Substitutions in an 87-residue minibinder against a DUF4382 domain-containing protein

The target was a DUF4382 domain-containing protein from Candidatus Woykebacteria; DUF marks a domain of unknown function. Every structure and outcome described here was computed, and no binding was measured in an assay.

Target sequence: MKLSYALVADHAFLSIDKKVNIIGVFETINAAKFPVVHPKFVVVGSIEPSKQVFKMAIDIVDSVSGKKVIENNTEREIKLPAEQATNNFNFIIEILNIAFQTAGNYKVEIIIDGEKLGEIPLKVVGAPTSINANPS

Starting binder sequence: GPPLYIFFYILPSGMPDEEMEEYLQELLGEDEELFKVVRLPAEKAEEELEKVKEEYRKKGFIPLNMLAVGGYVYIIFVRASEEELEQ

Co-folded model of the target and the binder:
């Protein structure tokens, strides 16, 4: 398995010409307060497969502590059609209502058969207090 | 708050439209409690989209994504929380 590319973005979809369209690529989520629930983003990329059947998962982890943001098992068994198993496949992973407890440097990990294939940096930025005014 | 959902679209390249359609239906049908899929002819999607969205909202579902395959538009709906339905 080889990761050709991976990105985080606001949205991605497959158009009628079978091209993946990626909208709003980013590396930073801004939050006014914590915990923050981010309504939606996508992880999109392309993998060169080395086998037809494999398990795929996604983790988001704090880069310092290694603590997982997603506590649920995200693992899926993937079965590629035999005729397509030597061609790259695209993936779009929709993530809705993910909660970040704190600001920090995170990474999105793409997991194949229990092993990290690649990672994408994801920064969550906020202020410890409101910055709209300086009290006198 | 609203629940965490994670949905995988695995999109093999070079697949004929008919095989992709069957693959997507099988993939998306594995969890009908959480997801619903509606197929519309592409030429009718614009005029029927809002009616379909309203119908599924009444059933507790909100739109997640749309995929175009083989002259059709597939609208993927996800089960929503009460908070999401009030928005």
């Amino acid at each position: 398995m080889k990761l050709s590319y991976a990105l985080v973005a606001d949205h991605a979809f497959l158009s009628i010409d079978k091209k993946v369209n990626i909208i709003g690529v980013f590396e930073t989520i801004n939050a006014a307060k914590f915990p923050v629930v981010h309504p939606k983003f996508v992880v999109v990329g392309s993998i060169e497969p080395s086998k037809q059947v494999f398990k795929m998962a996604i983790d988001i982890v704090d880069s310092v502590s290694g603590k997982k943001v997603i506590e649920n098992n995200t693992e899926r068994e993937i079965k590629l059609p035999a005729e397509q198993a030597t061609n790259n496949f695209n993936f779009i992973i929709e993530i809705l209502n993910i909660a970040f407890q704190t600001a920090g440097n995170y990474k999105v990990e793409i997991i194949i058969d229990g092993e990290k294939l690649g990672e994408i940096p994801l920064k969550v930025v906020g202020a410890p207090t409101s910055i709209n005014a300086n009290p006198s | 708050g609203p629940p965490l959902y994670i949905f995988f679209y695995i999109l093999p390249s070079g697949m004929p439209d008919e095989e992709m359609e069957e693959y997507l239906q099988e993939l998306l049908g594995e969890d009908e409690e959480l997801f619903k899929v509606v197929r519309l002819p592409a030429e009718k999607a614009e005029e029927e989209l809002e009616k379909v969205k309203e119908e599924y909202r009444k059933k507790g579902f909100i739109p997640l994504n749309m995929l175009a395959v083989g002259g059709y538009v597939y609208i993927i709906f996800v089960r929503a929380s009460e908070e999401e339905l009030e928005q």

The site on the target was built mostly from strands. Target residues Phe89 to Ile98 ran alongside the binder's first strand (Tyr5 to Leu11), bonding backbone to backbone at Asn90, Ile92, Glu94 and Leu96. Target residues Ala12 to Ser15 lay by the binder's third strand, around Leu64 to Val69. Between them was a greasy patch that included Met56, Ile58, Ile78 and Phe89. At one margin, Pro81, Glu83, Gln84 and Lys18 faced the binder loop at residues 12 to 15 and the start of its first helix.

Trial 1 combined leucine in place of Phe7 with threonine in place of Asn65. Predicted affinity rose by a large margin over the starting design, and the pair was carried forward. On strand 1, residue 7 kept its backbone pairing with target Glu94. On strand 3, Asn65 had bonded through its side chain to Glu94 and to the backbone of Ala12; Thr65 kept only the Glu94 bond. Threonine's less polar side chain may suit this strand better, but the two substitutions were not separated.

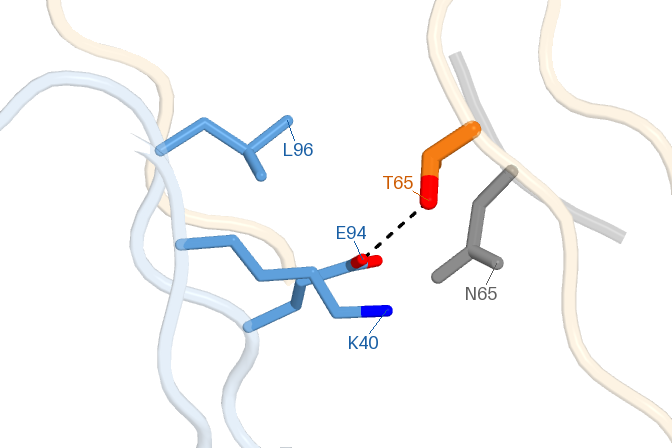
Close-up of threonine in place of Asn65, with the old side chain gray, the new one orange, and target residues Lys40, Glu94 and Leu96 blue. Here and below, any dashes link polar atoms that lie close in one sampled model; a bond that most other predictions lack is treated as absent in the text.

Trial 2 placed serine at Gly1, in the loop at the binder's start. The predicted affinity was about the same as that of the working design, which stayed as it was. Neither residue held a steady contact with the target, so a small polar side chain here probably had nothing to act on.

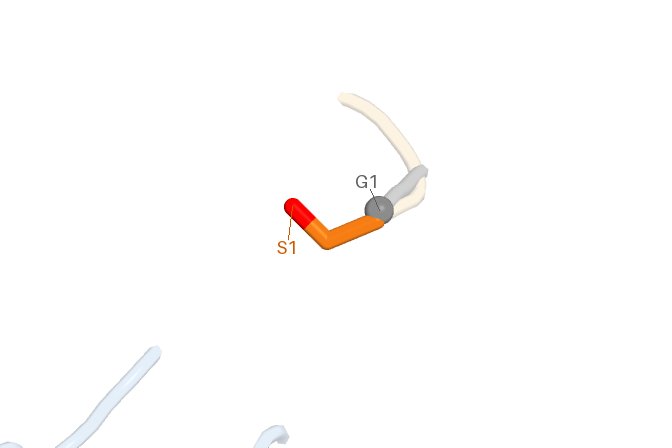
Close-up of serine in place of Gly1, with no target residue close enough to be drawn.

Trial 3 put lysine in place of Gly14, in the loop before helix 1. This was a better predicted binder than the working design and replaced it. Gly14 had made only slight contact with target Gln84, whereas Lys14 lay against Glu83 and Gln84 and its backbone bonded to Gln84. Neighboring Ser13 also gained bonds to Gln84. Lysine's positive charge probably suits the negative charge of Glu83.

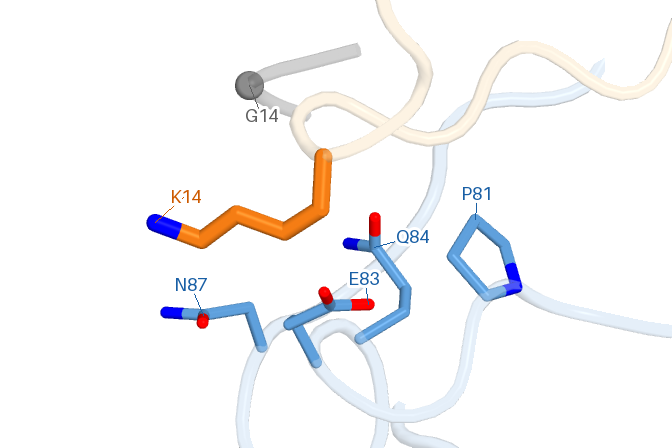
Close-up of lysine in place of Gly14, with target residues Pro81, Glu83, Gln84 and Asn87.

Trial 4 introduced tyrosine in place of Gly70, in the loop after strand 3. It was a poorer predicted binder, and the working design was retained. Gly70 had paired by backbone with target Leu14 and Ser15; Tyr70 kept only the Leu14 pairing, although its ring covered Leu14 and Lys18. The salt bridge from Asp17 to Lys18 was also lost. A bulky ring where there had been no side chain may have crowded this edge.

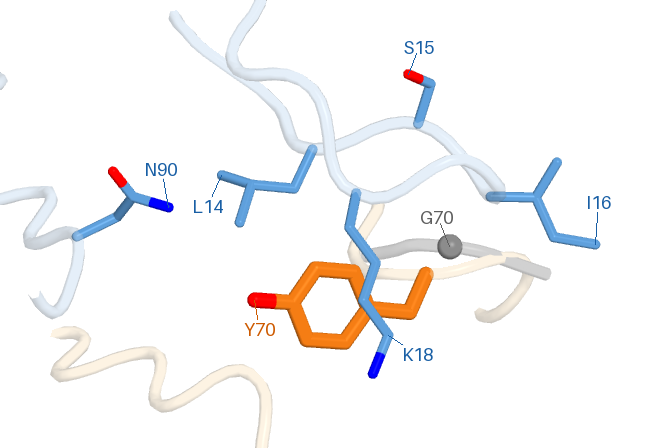
Close-up of tyrosine in place of Gly70, with target residues Leu14, Ser15, Ile16, Lys18 and Asn90.

Trial 5 paired isoleucine in place of Pro3 with arginine in place of Leu7. The modelled interaction became far weaker, so neither change was kept. Both positions held their backbone bonds, residue 3 to target Asn97 and residue 7 to Glu94. Elsewhere, Ala68 lost its contact with Phe13 and Val69 its contact with Leu14. Exchanging a greasy residue for a charged one at position 7 is a plausible cost, but the pair leaves the blame open.

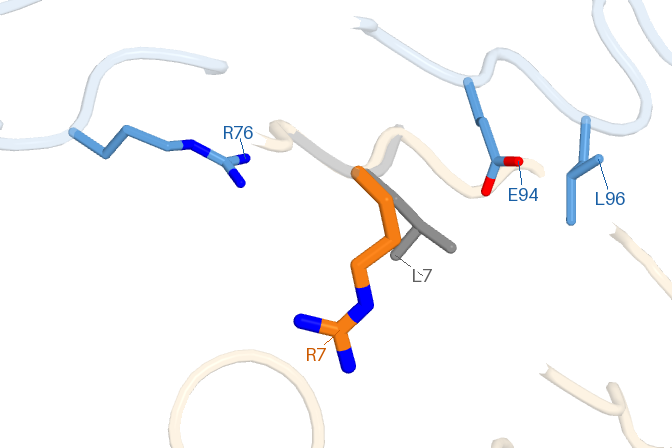
Close-up of arginine in place of Leu7, with target residues Arg76, Glu94 and Leu96.

Trial 6 tested isoleucine in place of Leu7 alone. Predicted affinity was essentially unchanged, and the working design stood. The backbone pairing with target Glu94 survived, while Tyr9 nearby lost its side-chain bond to the same residue. Leucine and isoleucine are similar in size and equally greasy, which probably explains the small effect.

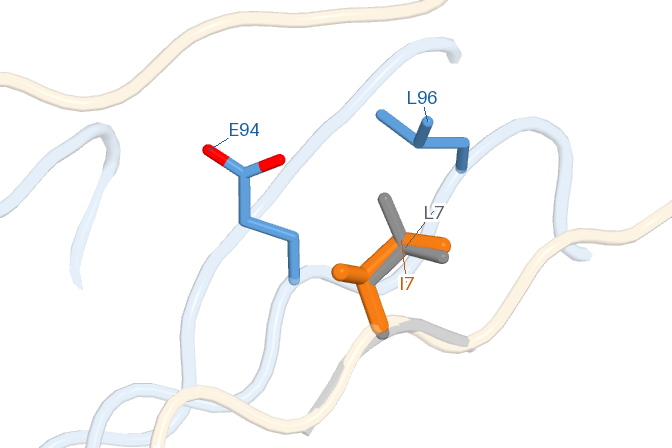
Close-up of isoleucine in place of Leu7, with target residues Glu94 and Leu96.

Trial 7 exchanged Leu27, on helix 1, for aspartate. The result was a large predicted loss, and the substitution was dropped. Leu27 had only grazed target Arg76, Glu77 and Ile78, and Asp27 grazed Arg76 alone. Lys14 and Tyr23 also lost contacts. These changes hardly account for so large a fall; a charge may have disturbed the binder's own packing, though the contacts cannot show that.

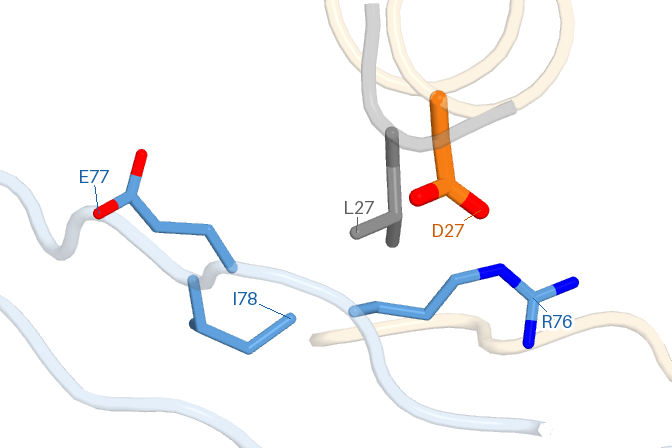
Close-up of aspartate in place of Leu27, with target residues Arg76, Glu77 and Ile78.

Trial 8 set tyrosine in place of Leu67, on strand 3. Predicted affinity fell sharply, leaving the working design in place. Leu67 had rested against target Phe13 and Ile92; Tyr67 touched only Ile92, and neighboring Ala68 lost Phe13 as well. A larger, more polar side chain probably fitted this greasy spot poorly.

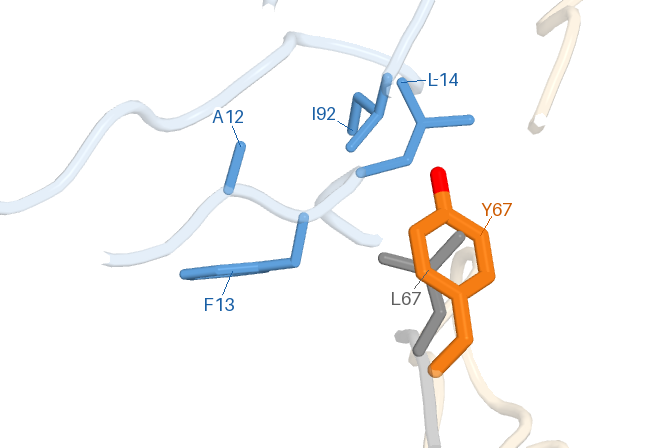
Close-up of tyrosine in place of Leu67, with target residues Ala12, Phe13, Leu14 and Ile92.

Trial 9 joined histidine in place of Ile6 with lysine in place of Glu30. The pair was a far poorer predicted binder and was not kept. Ile6, on strand 1, had touched target Ile70 and bonded through its backbone to Arg76; Glu30, in a loop, had come only loosely near Glu75 and Arg76. The new complex could not be placed reliably, so its contacts cannot be read. Histidine is more polar than isoleucine, and lysine shares Arg76's charge; either could have hurt.

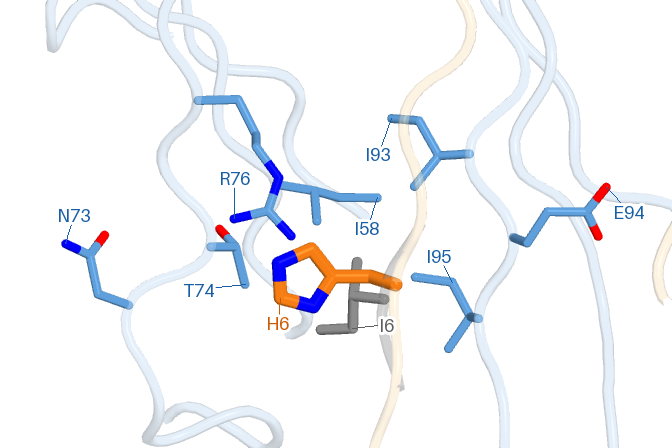
Close-up of histidine in place of Ile6, with target residues Ile58, Asn73, Thr74, Arg76, Ile93, Glu94 and Ile95.

Trial 10 replaced Tyr5, on strand 1, with histidine. The modelled interaction weakened greatly, and Tyr5 was restored. Tyr5 had paired by backbone with target Leu96 and covered its side chain. With histidine, the model gave no trustworthy placement. Histidine's smaller, more polar ring is probably a weaker partner for leucine.

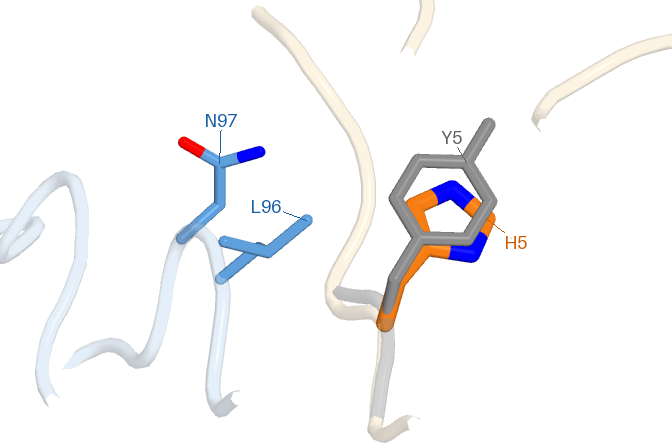
Close-up of histidine in place of Tyr5, with target residues Leu96 and Asn97.

Trial 11 brought phenylalanine in place of Pro12, in the loop just after strand 1. It gave a predicted gain and became the working design. Pro12 had touched target Pro81 and Gln84; Phe12 held both and added Leu80 and Phe89. This came despite the loss of Ser13's bonds to Gln84 and the approach of Glu19 to like-charged Glu83. The broad, greasy ring probably covered more of this nonpolar patch.

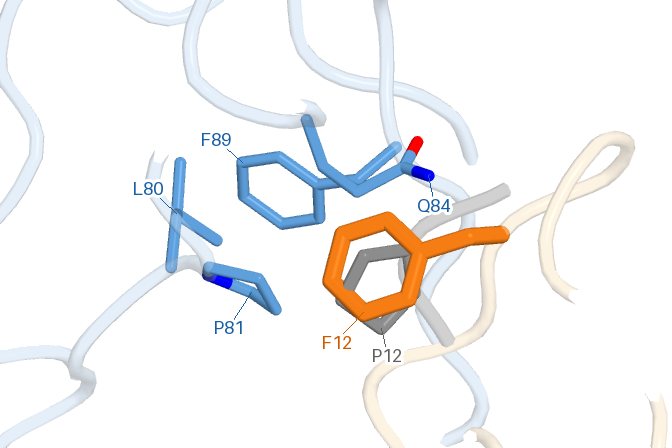
Close-up of phenylalanine in place of Pro12, with target residues Leu80, Pro81, Gln84 and Phe89.

Trial 12 put phenylalanine in place of Tyr23, on helix 1. Predicted affinity held level, and the working design was unchanged. Tyr23 had bonded through its side chain to the backbone of target Lys79 while resting on Pro81. Phe23 lost the bond but kept Pro81, which suggests that the ring matters more here than the hydroxyl.

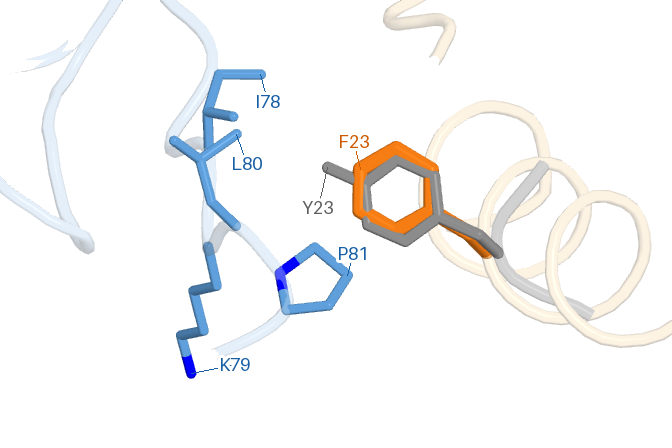
Close-up of phenylalanine in place of Tyr23, with target residues Ile78, Lys79, Leu80 and Pro81.

Trial 13 tried tryptophan in place of Phe8, on strand 1. It was neither a better nor a poorer predicted binder, so Phe8 stayed. Both rings lay on target Met56, Ala57, Arg76 and Ile93, and tryptophan also reached Ile58. Phenylalanine probably already filled most of the useful space.

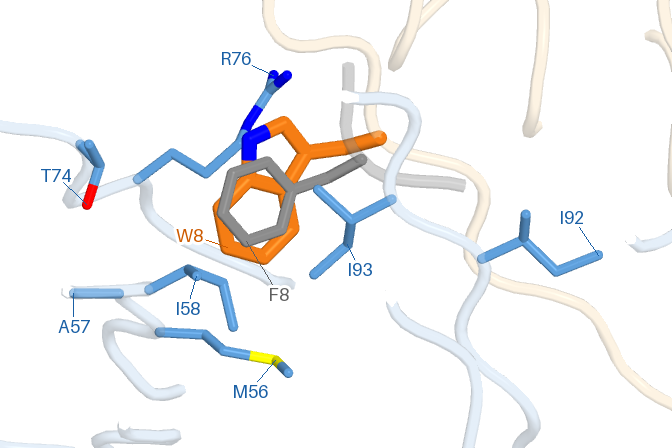
Close-up of tryptophan in place of Phe8, with target residues Met56, Ala57, Ile58, Thr74, Arg76, Ile92 and Ile93.

Trial 14 coupled arginine in place of Tyr5 with glutamate in place of Lys44. Predicted affinity dropped heavily, and both were discarded. Arg5 kept the backbone pairing and side-chain contact with target Leu96, while residue 44, on helix 2, had no steady contact before or after. Met15 lost Pro81 and Gln84, and Tyr23 lost its bond to Lys79. A charged chain is probably a poor match for Leu96, though Glu44 may have contributed.

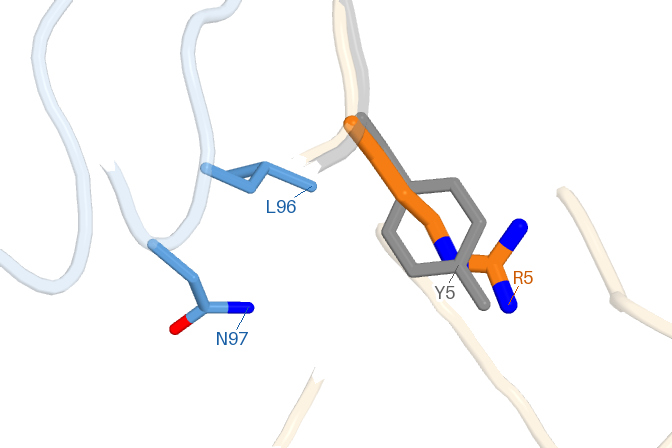
Close-up of arginine in place of Tyr5, with target residues Leu96 and Asn97.

Trial 15 combined threonine in place of Pro3 with glutamine in place of Ile10. The outcome was a large predicted loss, and the working design was kept. Pro3 had bonded through its backbone to target Asn97, and Ile10, on strand 1, had rested on Ile78 and Phe89. No reliable placement emerged for the pair. Polar glutamine probably suits that greasy pocket badly, but the effect of threonine was not isolated.

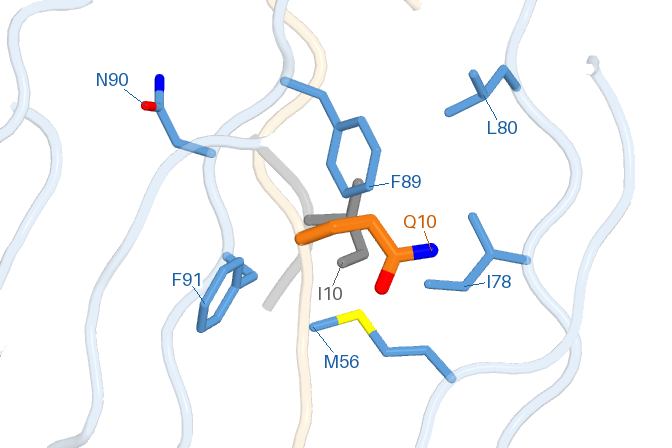
Close-up of glutamine in place of Ile10, with target residues Met56, Ile78, Leu80, Phe89, Asn90 and Phe91.

Trial 16 matched lysine in place of Leu7 with glutamine in place of Glu19. This pair was a much poorer predicted binder and went no further. Leu7 had paired by backbone with target Glu94, and Glu19, on helix 1, had sat near like-charged Glu83. The new complex was not confidently modelled. Removing the Glu19 charge might have been expected to help, so Lys7 is the likelier cause, though this is unproven.

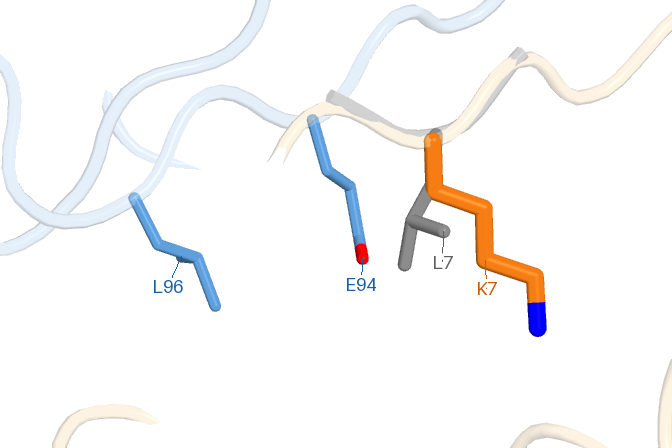
Close-up of lysine in place of Leu7, with target residues Glu94 and Leu96.

Trial 17 placed alanine at Pro3, in the loop before strand 1. Predicted affinity barely moved, and Pro3 remained. The backbone bond to target Asn97 was present with either residue, which probably explains why the change of side chain mattered little.

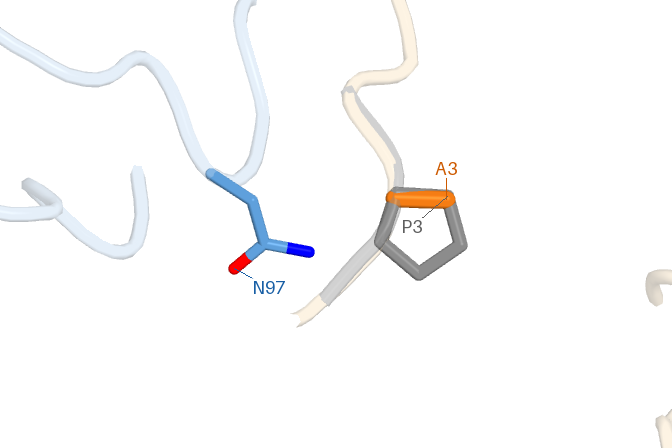
Close-up of alanine in place of Pro3, with target residue Asn97.

The best design overall was therefore the one from trial 11, carrying Leu7, Phe12, Lys14 and Thr65. Its predicted affinity was far above that of the starting design.

Final binder sequence: GPPLYILFYILFSKMPDEEMEEYLQELLGEDEELFKVVRLPAEKAEEELEKVKEEYRKKGFIPLTMLAVGGYVYIIFVRASEEELEQ

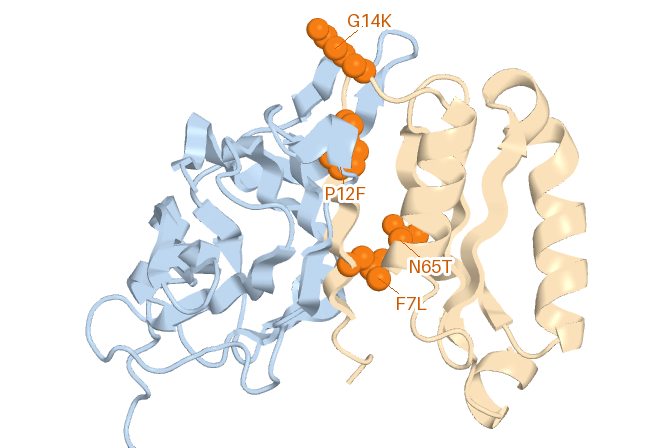
The whole final complex, with the target pale blue, the binder pale orange, and the side chains that differ from the start shown as orange spheres.

The predictions favor a binder whose first strand pairs by backbone with target residues 90 to 96 and carries greasy side chains. Position 5 called for tyrosine against Leu96, since histidine alone was costly and arginine failed in a pair. Position 8 accepted either phenylalanine or tryptophan over Met56 and Ile93. Leucine and isoleucine served equally at position 7, while both pairs that placed a positive charge there fell far behind. Ile6 and Ile10 are best left greasy, although their polar replacements were tested only alongside other changes.

Around Pro81, the predictions favor a broad aromatic ring at position 12 and a ring at position 23, with or without its hydroxyl. Lysine at position 14 helped beside Glu83 and Gln84 when it was introduced, but it held no steady contact in the final model, so its continuing role is uncertain. On the third strand, Leu67 should stay compact and greasy against Phe13, and Gly70 should stay small beside Leu14. Thr65 came with a large gain, shared with Leu7. Leu27 should not become acidic, even though it barely meets the target. The loop at positions 1 and 3 tolerated small single changes and offered little to gain.